A lone tryptophan sits on a strand at one side of this site, close to a helical stretch and a second strand rich in basic residues. It belongs to our target, a stress responsive A/B barrel domain from an unclassified Ruminococcus, and the binder is a nanobody. Nothing here is measured in a lab: the structures are predicted, and every effect is judged from the computed interface.

Target: MVRHVIIWDLKDELTAEQKREAAAKIKSGLEALKGVVEGLKEISVVTKILDTSNGSLMLDSVFEDEKALAYYADHPEHVKVKNYVATVVKSRKCVDYKI

Starting nanobody: QVQLVESGGGVVQAGGSLRLSCAASGSISSITEMAWYRQAPGNVRRLVAAINSRNGRTNYEDSVRGRFTISRDNAENTVSLQMNSLKPEDTAIYYCNVLARDRSRRVETYSWGQGTQVTVSS

Co-folded model of the target and the binder:
């Protein structure tokens, strides 16, 4: 299995309310992909982050294998969320590894 | 830091064509994706077309499929949008978007152009 982890920073110009709304929309959009994307085993977006954090929110997901991760990357329903992410996020860091 | 310079916008009659161009410069180690978004007054910014810089795969909004073509020149770090059969509803500010890693940071950053106006008169 493959674990796919993303840490995002939301755009600085967003207000606190706009950041909460963006994080909630990313969470709901990505978590809705479970049962839709073949080979996606687990997906969770953490949006309630302690003040000691320097990231804004985190994706933690598990895929059957690297092929399932690649299939997810271009899946139409994931791409819709990815396009929204581009409008509210300034940066991302990604770690993918076998488990 | 990544800078984006857009060009090619303007006023055109319905049925006409325009070609948008966006050149990315600055401290770039790799580009992951290049895209065009658009925003009409009172609306949210929405994807028009995207191209994956590694494999060349493209994604288009349904309303522009078959009329618009996104292409890239990796040697020049340039993305273009050929817009054919333009309609009044294509009127918007078009924004270049690039997801890239720069040399001074170990993260990928989203960079946006200033926007270029496209106006399609009937």
């Amino acid at each position: 299995m493959v674990r796919h982890v993303i840490i995002w920073d939301l755009k600085d110009e967003l207000t606190a309310e706009q950041k909460r709304e963006a994080a909630a929309k990313i969470k709901s959009g990505l978590e809705a992909l479970k049962g839709v994307v073949e080979g996606l085993k687990e997906i969770s977006v953490v949006t309630k982050i302690l003040d000691t954090s320097n990231g804004s929110l985190m994706l933690d997901s598990v895929f059957e294998d690297e092929k399932a991760l690649a299939y997810y990357a271009d899946h139409p329903e994931h791409v819709k969320v990815k396009n929204y992410v581009a409008t509210v996020v300034k940066s991302r860091k990604c770690v993918d590894y076998k488990i | 830091q990544v800078q984006l310079v857009e060009s090619g916008g303007g006023v055109v009659q319905a049925g006409g064509s325009l070609r948008l161009s966006c050149a990315a410069s600055g401290s770039i180690s790799s580009i992951t994706e290049m895209a065009w978004y658009r925003q009409a007054p009172g609306n949210v910014r929405r994807l028009v077309a995207a191209i994956n810089s590694r494999n060349g795969r493209t994604n288009y909004e349904d309303s522009v499929r078959g009329r618009f073509t996104i292409s890239r020149d990796n040697a020049e770090n340039t993305v273009s949008l050929q817009m054919n059969s333009l309609k009044p509803e294509d009127t918007a500010i078009y924004y270049c978007n690039v997801l890239a890693r720069d040399r001074s940071r170990r993260v990928e950053t989203y960079s946006w152009g200033q926007g270029t106006q496209v106006t399609v008169s009937s």

Numbering runs sequentially along each chain, with no antibody scheme. At the start, the nanobody's CDR3 follows the target's K90–K93 strand, while CDR1, CDR2 and the framework face the helical surface from D74 to T87. Every swap is in the nanobody and is made on the running best.

The first mutant, L99K with Y110V in CDR3, ranks far worse. L99 lay against the target's R92, and Y110 covered its A86, V89 and K90. No reliable pose emerges, but a lysine beside an arginine and the loss of a broad ring are both plausible costs.

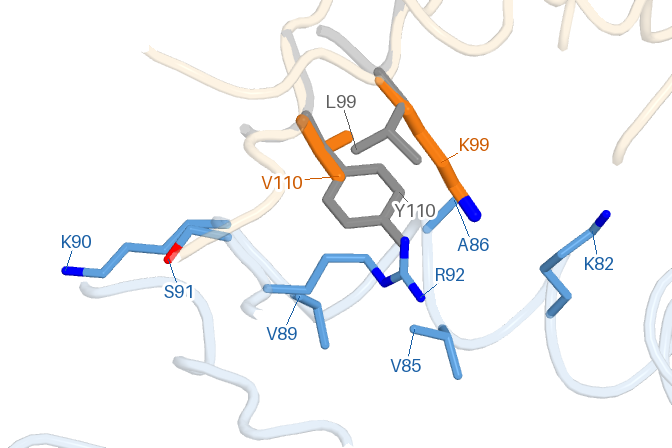
Y110V and L99K laid onto the earlier pose near A86, V89, K90 and R92, with old side chains gray, new ones orange and target residues blue. Throughout, dashed lines are the polar contacts of just the one model drawn; the text counts only contacts that most of the models share.

N59Y in CDR2, with L99A and V107Y in CDR3, also ranks much lower. The new tyrosines rest on the target's V79 and K93, respectively, but A99 no longer reaches R92, and the binder's Y110 trades side contact with K90 for S91. The added bulk apparently cannot make up for what is lost.

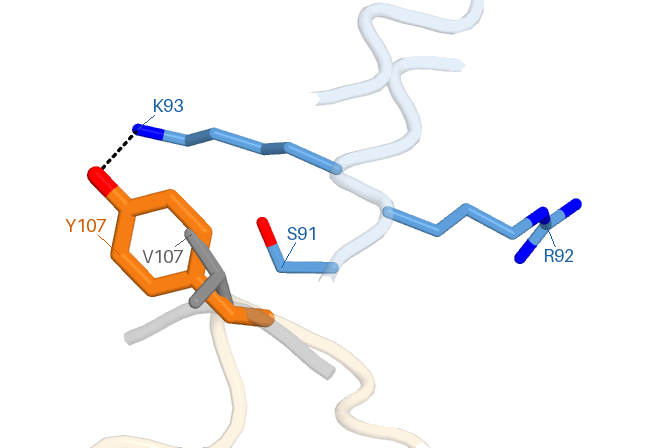
V107Y beside the target's S91, R92 and K93.

Combining N59P, E108G and Y110R is predicted to be severely damaging. E108 in CDR3 had held the target's R92 by both a backbone hydrogen bond and a salt bridge. The model cannot place this mutant with confidence; dropping an acid and adding an arginine probably suits the basic strand poorly.

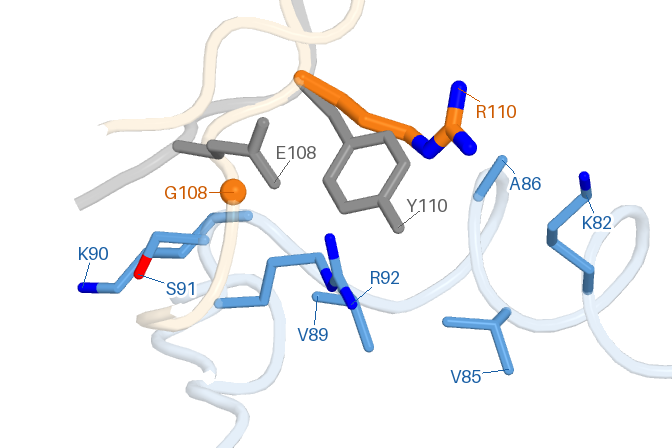
Y110R and E108G laid onto the earlier pose near the target's A86, V89, K90 and R92.

The CDR3 swaps V107W, E108R and T109D rank far lower, again without a dependable pose. V107 had leaned on the target's K93, and T109 had only grazed K90 and S91. The obvious suspect is R108, which would face R92 with a like charge.

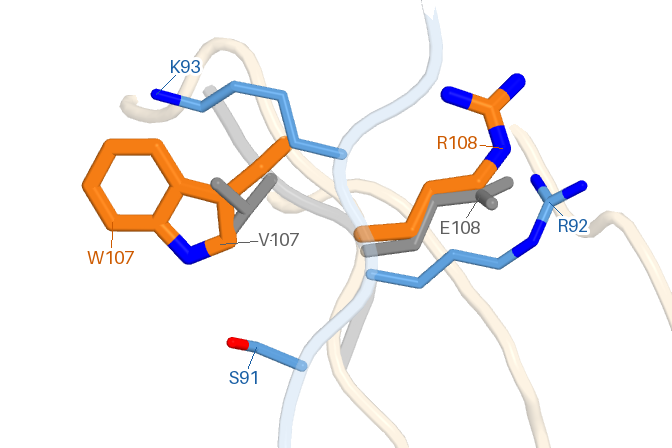
E108R and V107W near the target's S91, R92 and K93.

R106A, E108D and Y110T together are predicted to weaken binding greatly, and the pose is uncertain. R106 in CDR3 was only brushing the target's K93, and aspartate keeps the charge at 108, so I suspect the small threonine replacing Y110.

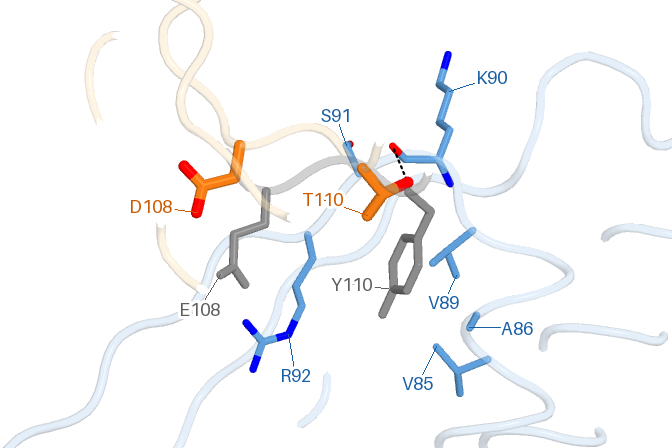
Y110T and E108D near the target's A86, V89, K90 and R92.

With E33D in CDR1, plus L99Y and V107P, the design ranks much worse and has no convincing placement. The swaps shorten the acid that paired with the target's K82, enlarge the residue against R92, and put a rigid proline beside K93. Any of them could be responsible.

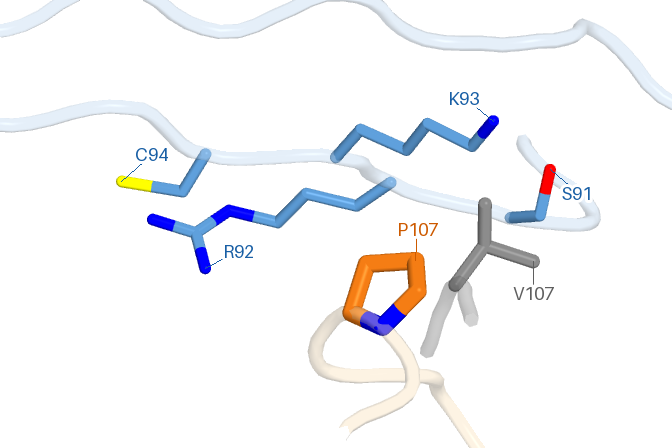
V107P alongside the target's S91 to C94.

R57E in CDR2, paired with V107L, is predicted to be tolerated, with no real gain, so the starting design remains the running best. Position 57 loses its salt bridge to the target's D74 but stays in contact, and the binder's N52 picks up a hydrogen bond to D74. L107 only skims the strand. That salt bridge looks replaceable.

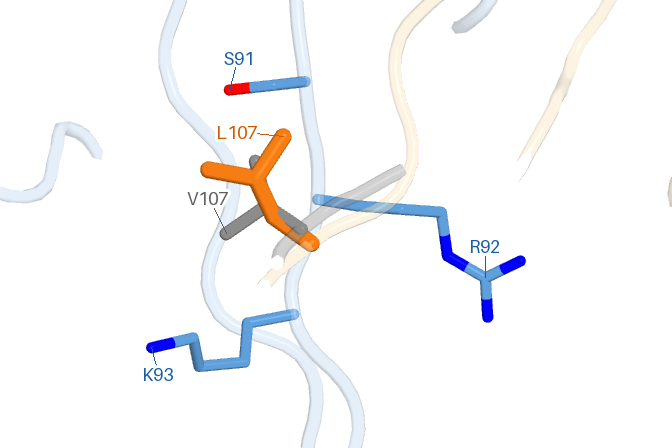
V107L next to the target's S91, R92 and K93.

The mutant with T32F, R57A and V107I ranks better and becomes the running best. A57 still touches the target's D74, and removing the long arginine seems to let the binder's N52 settle against that acid and hydrogen-bond to it. I107 rests on the target's S91, and Y110 gains a hydrogen bond to its tryptophan, W8. Position 32 in CDR1 makes no steady contact before or after, and the credit cannot be divided.

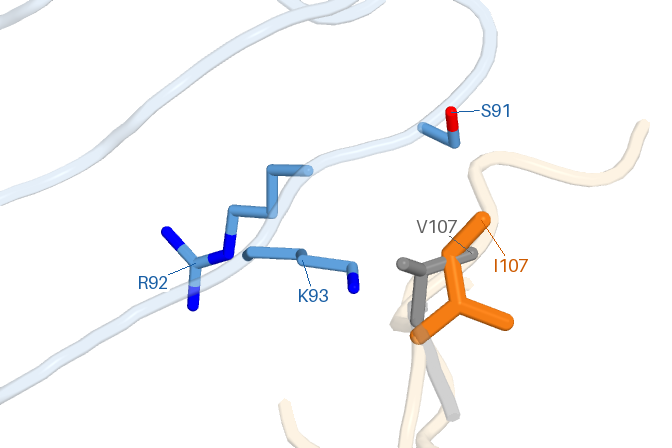
V107I by the target's S91, R92 and K93.

R106G, E108D and T109V rank higher still, and all are carried forward. D108 keeps the backbone hydrogen bond and salt bridge to the target's R92 and now also lies against it, so the shorter acid may fit more snugly. G106 and V109 remain peripheral, and I107 slips off S91. The earlier setback with E108D now looks more attributable to its companion swaps.

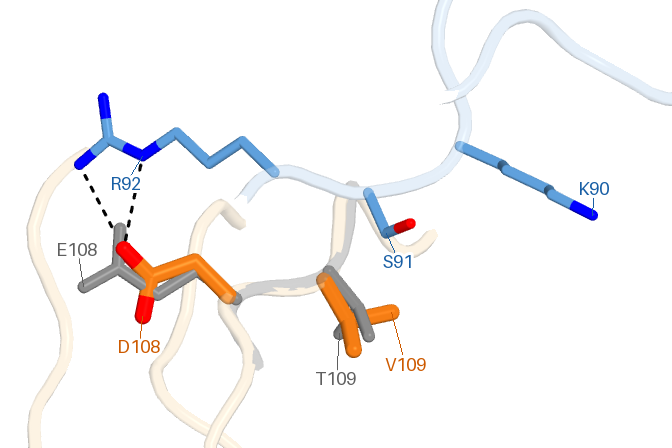
E108D and T109V along the target's K90, S91 and R92.

The pair N59D and Y110I ranks far worse. I110 keeps the backbone hydrogen bond to the target's K90 and still touches A86 and V89, but gives up W8 and the tyrosine's broad contact with K90 through R92. An aliphatic side chain seems unable to replace that ring and hydroxyl, though D59, still against the target's V79, may contribute.

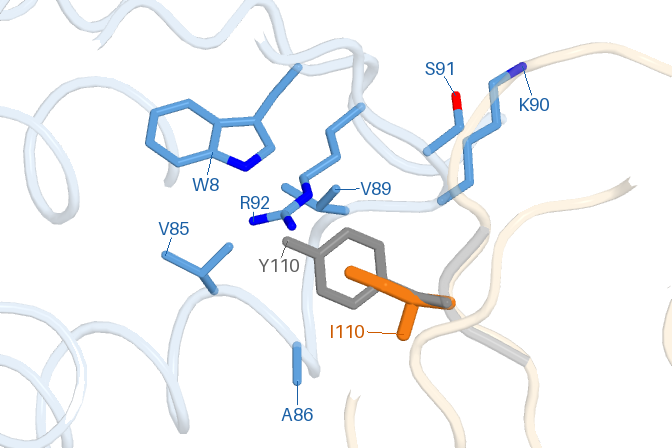
Y110I amid the target's W8, A86, V89 and K90 to R92.

Introducing L99F, G106Y and D108Y is predicted to be very damaging. L99 and G106 had only light contacts, whereas D108 supplied the charge partner for the target's R92. With no trustworthy pose, I can only infer that losing the acid or crowding CDR3 with rings is to blame.

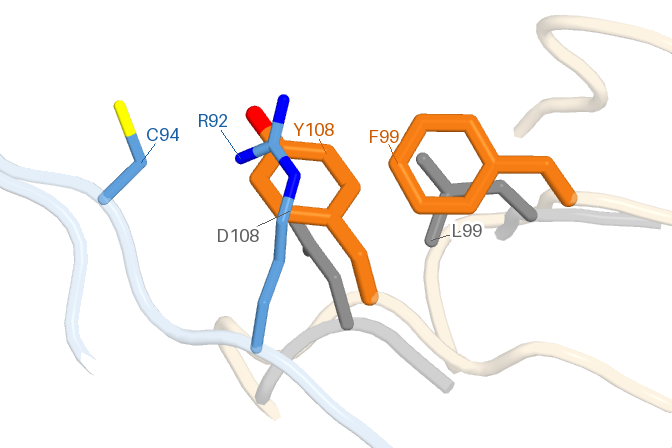
D108Y and L99F near the target's R92 and C94.

A mutant spanning the CDRs, E33R, N55Y and N97Y, ranks about level and is not kept. R33 loses the salt bridge to the target's K82 and sits near it as a like charge, but hydrogen-bonds to N83. Y55 gives up a hydrogen bond to D74, while Y97 makes fuller contact with A86, where the binder's W112 gains a backbone hydrogen bond. Gains and losses may cancel.

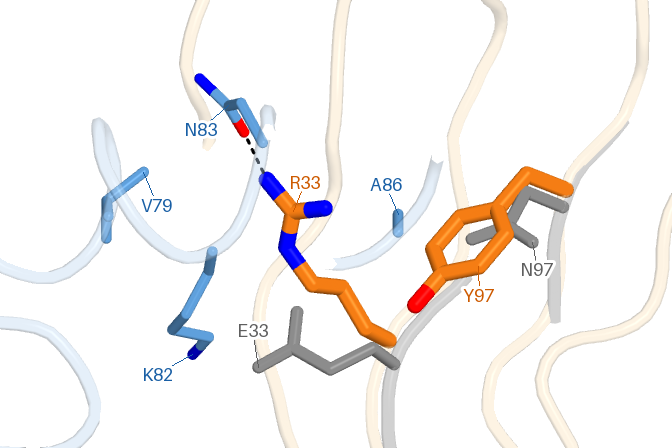
E33R and N97Y facing the target's V79, K82, N83 and A86.

N52A, D108H and Y110N rank far lower, and the model finds no settled arrangement. The old side chains engaged the target's D74, R92 and W8, respectively, so polar anchors are probably lost across the whole site.

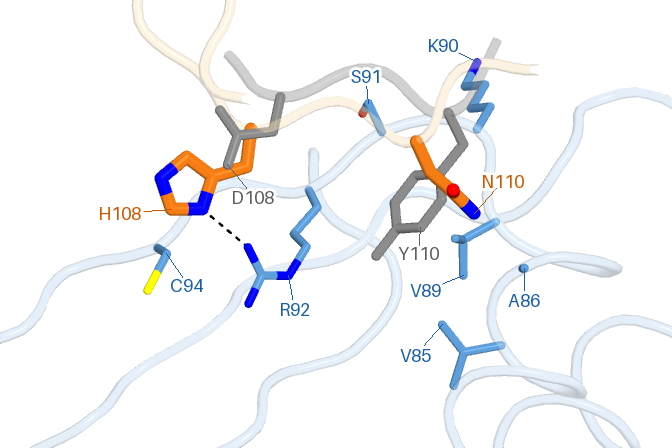
Y110N and D108H near the target's A86, V89, K90 and R92.

In CDR3, N97F, G106Y and I107E are predicted to be tolerated, leaving the running best unchanged. F97 sits more firmly on the target's A86, and the backbone of Y106 hydrogen-bonds to K93. E107 gives up isoleucine's contact with K93 and lands near the target's D9, a like charge that may offset those gains.

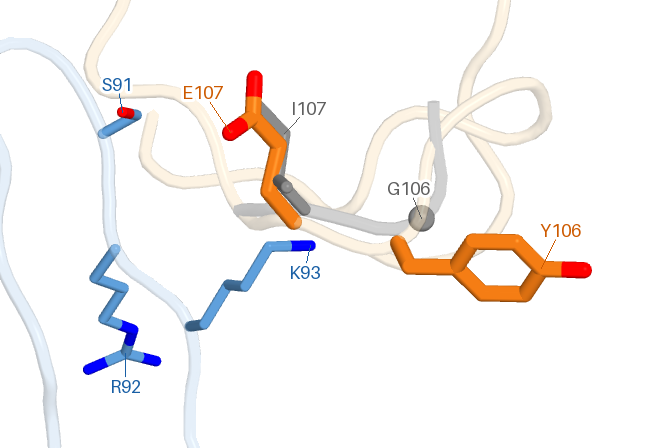
I107E and G106Y beside the target's S91, R92 and K93.

The combination F32M, A57R and D108N ranks much worse. N108 retains the backbone hydrogen bond and side contact with the target's R92 but cannot form the salt bridge. R57 regains its bridge to D74, yet the binder's N52 loses its hydrogen bond there, and Y110 loses its bond to W8. M32 drops a faint contact with R92. The missing charge is a likely cost, though it is not isolated.

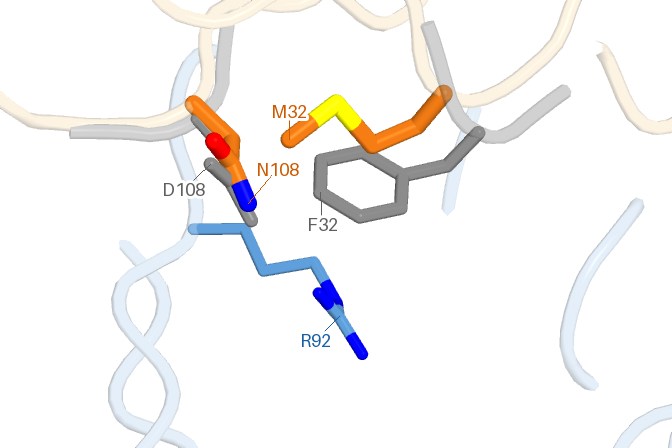
D108N and F32M with the target's R92.

E33N with N55S is predicted to strengthen binding, and this becomes the running best. E33 had bridged to the target's K82 but also lay close to its acidic D74; neutral N33 only brushes K82. S55 in CDR2 preserves the hydrogen bond to D74 with a smaller side chain. Relief of repulsion could contribute, although R33 also removed that acid without a net gain, perhaps because it faced K82.

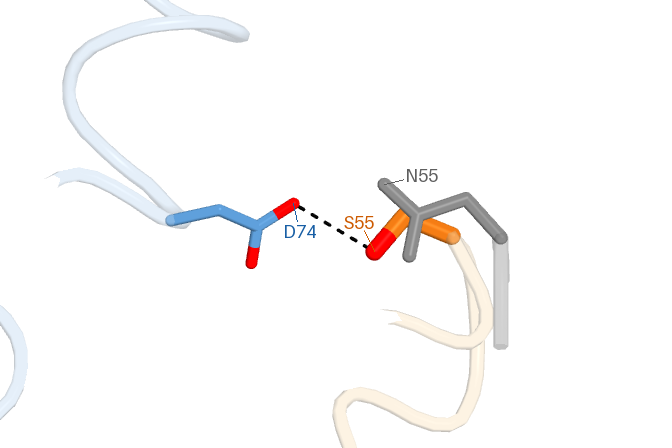
N55S next to the target's D74.

Swapping in N33V, D108N and Y110F ranks far worse and leaves the pose undetermined. N33 had little contact to lose. The other swaps nearly preserve shape while removing the charge that met the target's R92 and the hydroxyl suited to W8, which suggests that shape alone is insufficient.

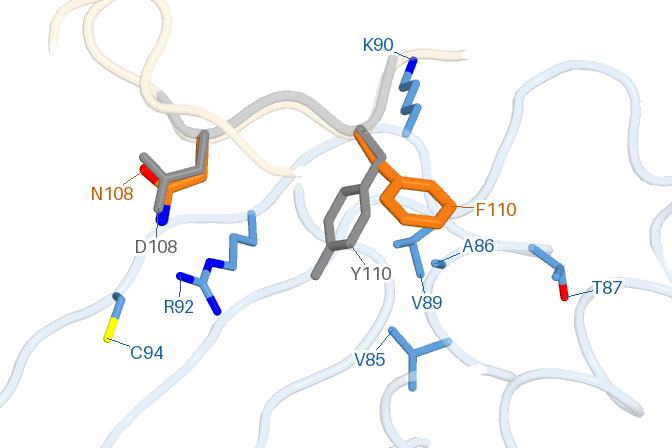
Y110F and D108N laid onto the earlier pose near the target's A86, V89, K90 and R92.

N52K, N59M and V109E are predicted to weaken binding sharply. K52 abandons the target's D74 and ends up near the like charge of K82, and the binder's A57 loses D74 too. M59 touches the target's V79 and K80 but lacks asparagine's hydrogen bond to N83. E109 stays peripheral, so the disrupted CDR2 contacts are the likelier cause.

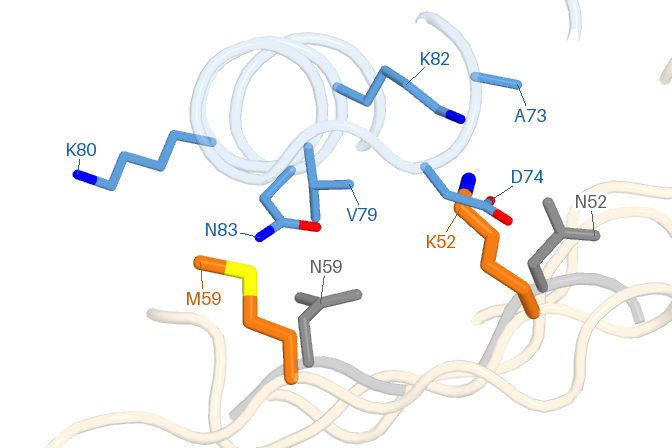
N52K and N59M near the target's D74, V79, K80, K82 and N83.

The best design overall carries T32F, E33N, N55S, R57A, R106G, V107I, E108D and T109V. It ranks far above the start, with a confidently predicted interface.

Final nanobody: QVQLVESGGGVVQAGGSLRLSCAASGSISSIFNMAWYRQAPGNVRRLVAAINSRSGATNYEDSVRGRFTISRDNAENTVSLQMNSLKPEDTAIYYCNVLARDRSRGIDVYSWGQGTQVTVSS

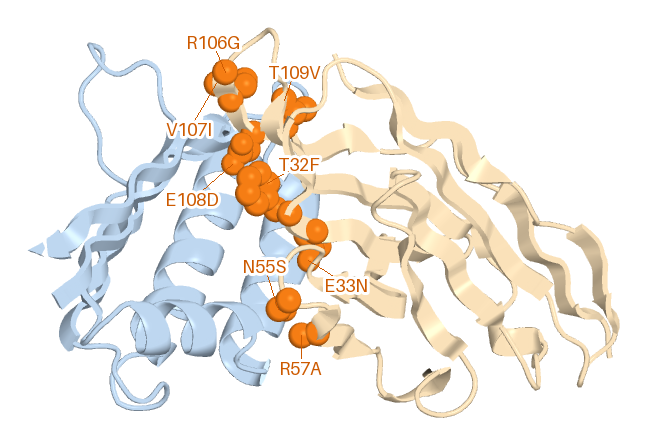
The whole final complex, with the target pale blue, the binder pale orange and side chains that differ from the start as orange spheres.

Along the target's strand, the predictions favor a CDR3 that pairs backbone to backbone with K90 and R92. They favor an acid at binder position 108, aspartate in the best design, to meet R92, and tyrosine at 110 to cover A86, V89 and the strand while hydrogen-bonding to W8. Isoleucine at 107 suits K93, though this position is more permissive.

On the helical side, they favor small neutral residues around the target's D74: N52 and S55 for hydrogen bonds, with A57 alongside. The binder's N59 meets V79 and N83, and a neutral asparagine serves at 33. Framework residues Y37, L47 and W112, never varied, complete the contact with the target's N83 and T87.

The changes to avoid are removing the acid at 108 and replacing Y110, N52, N59 or L99. Every mutant that does so ranks far worse, although each carries other swaps too. Extra salt bridges to the target's D74 or K82 appear unnecessary for strong predicted binding.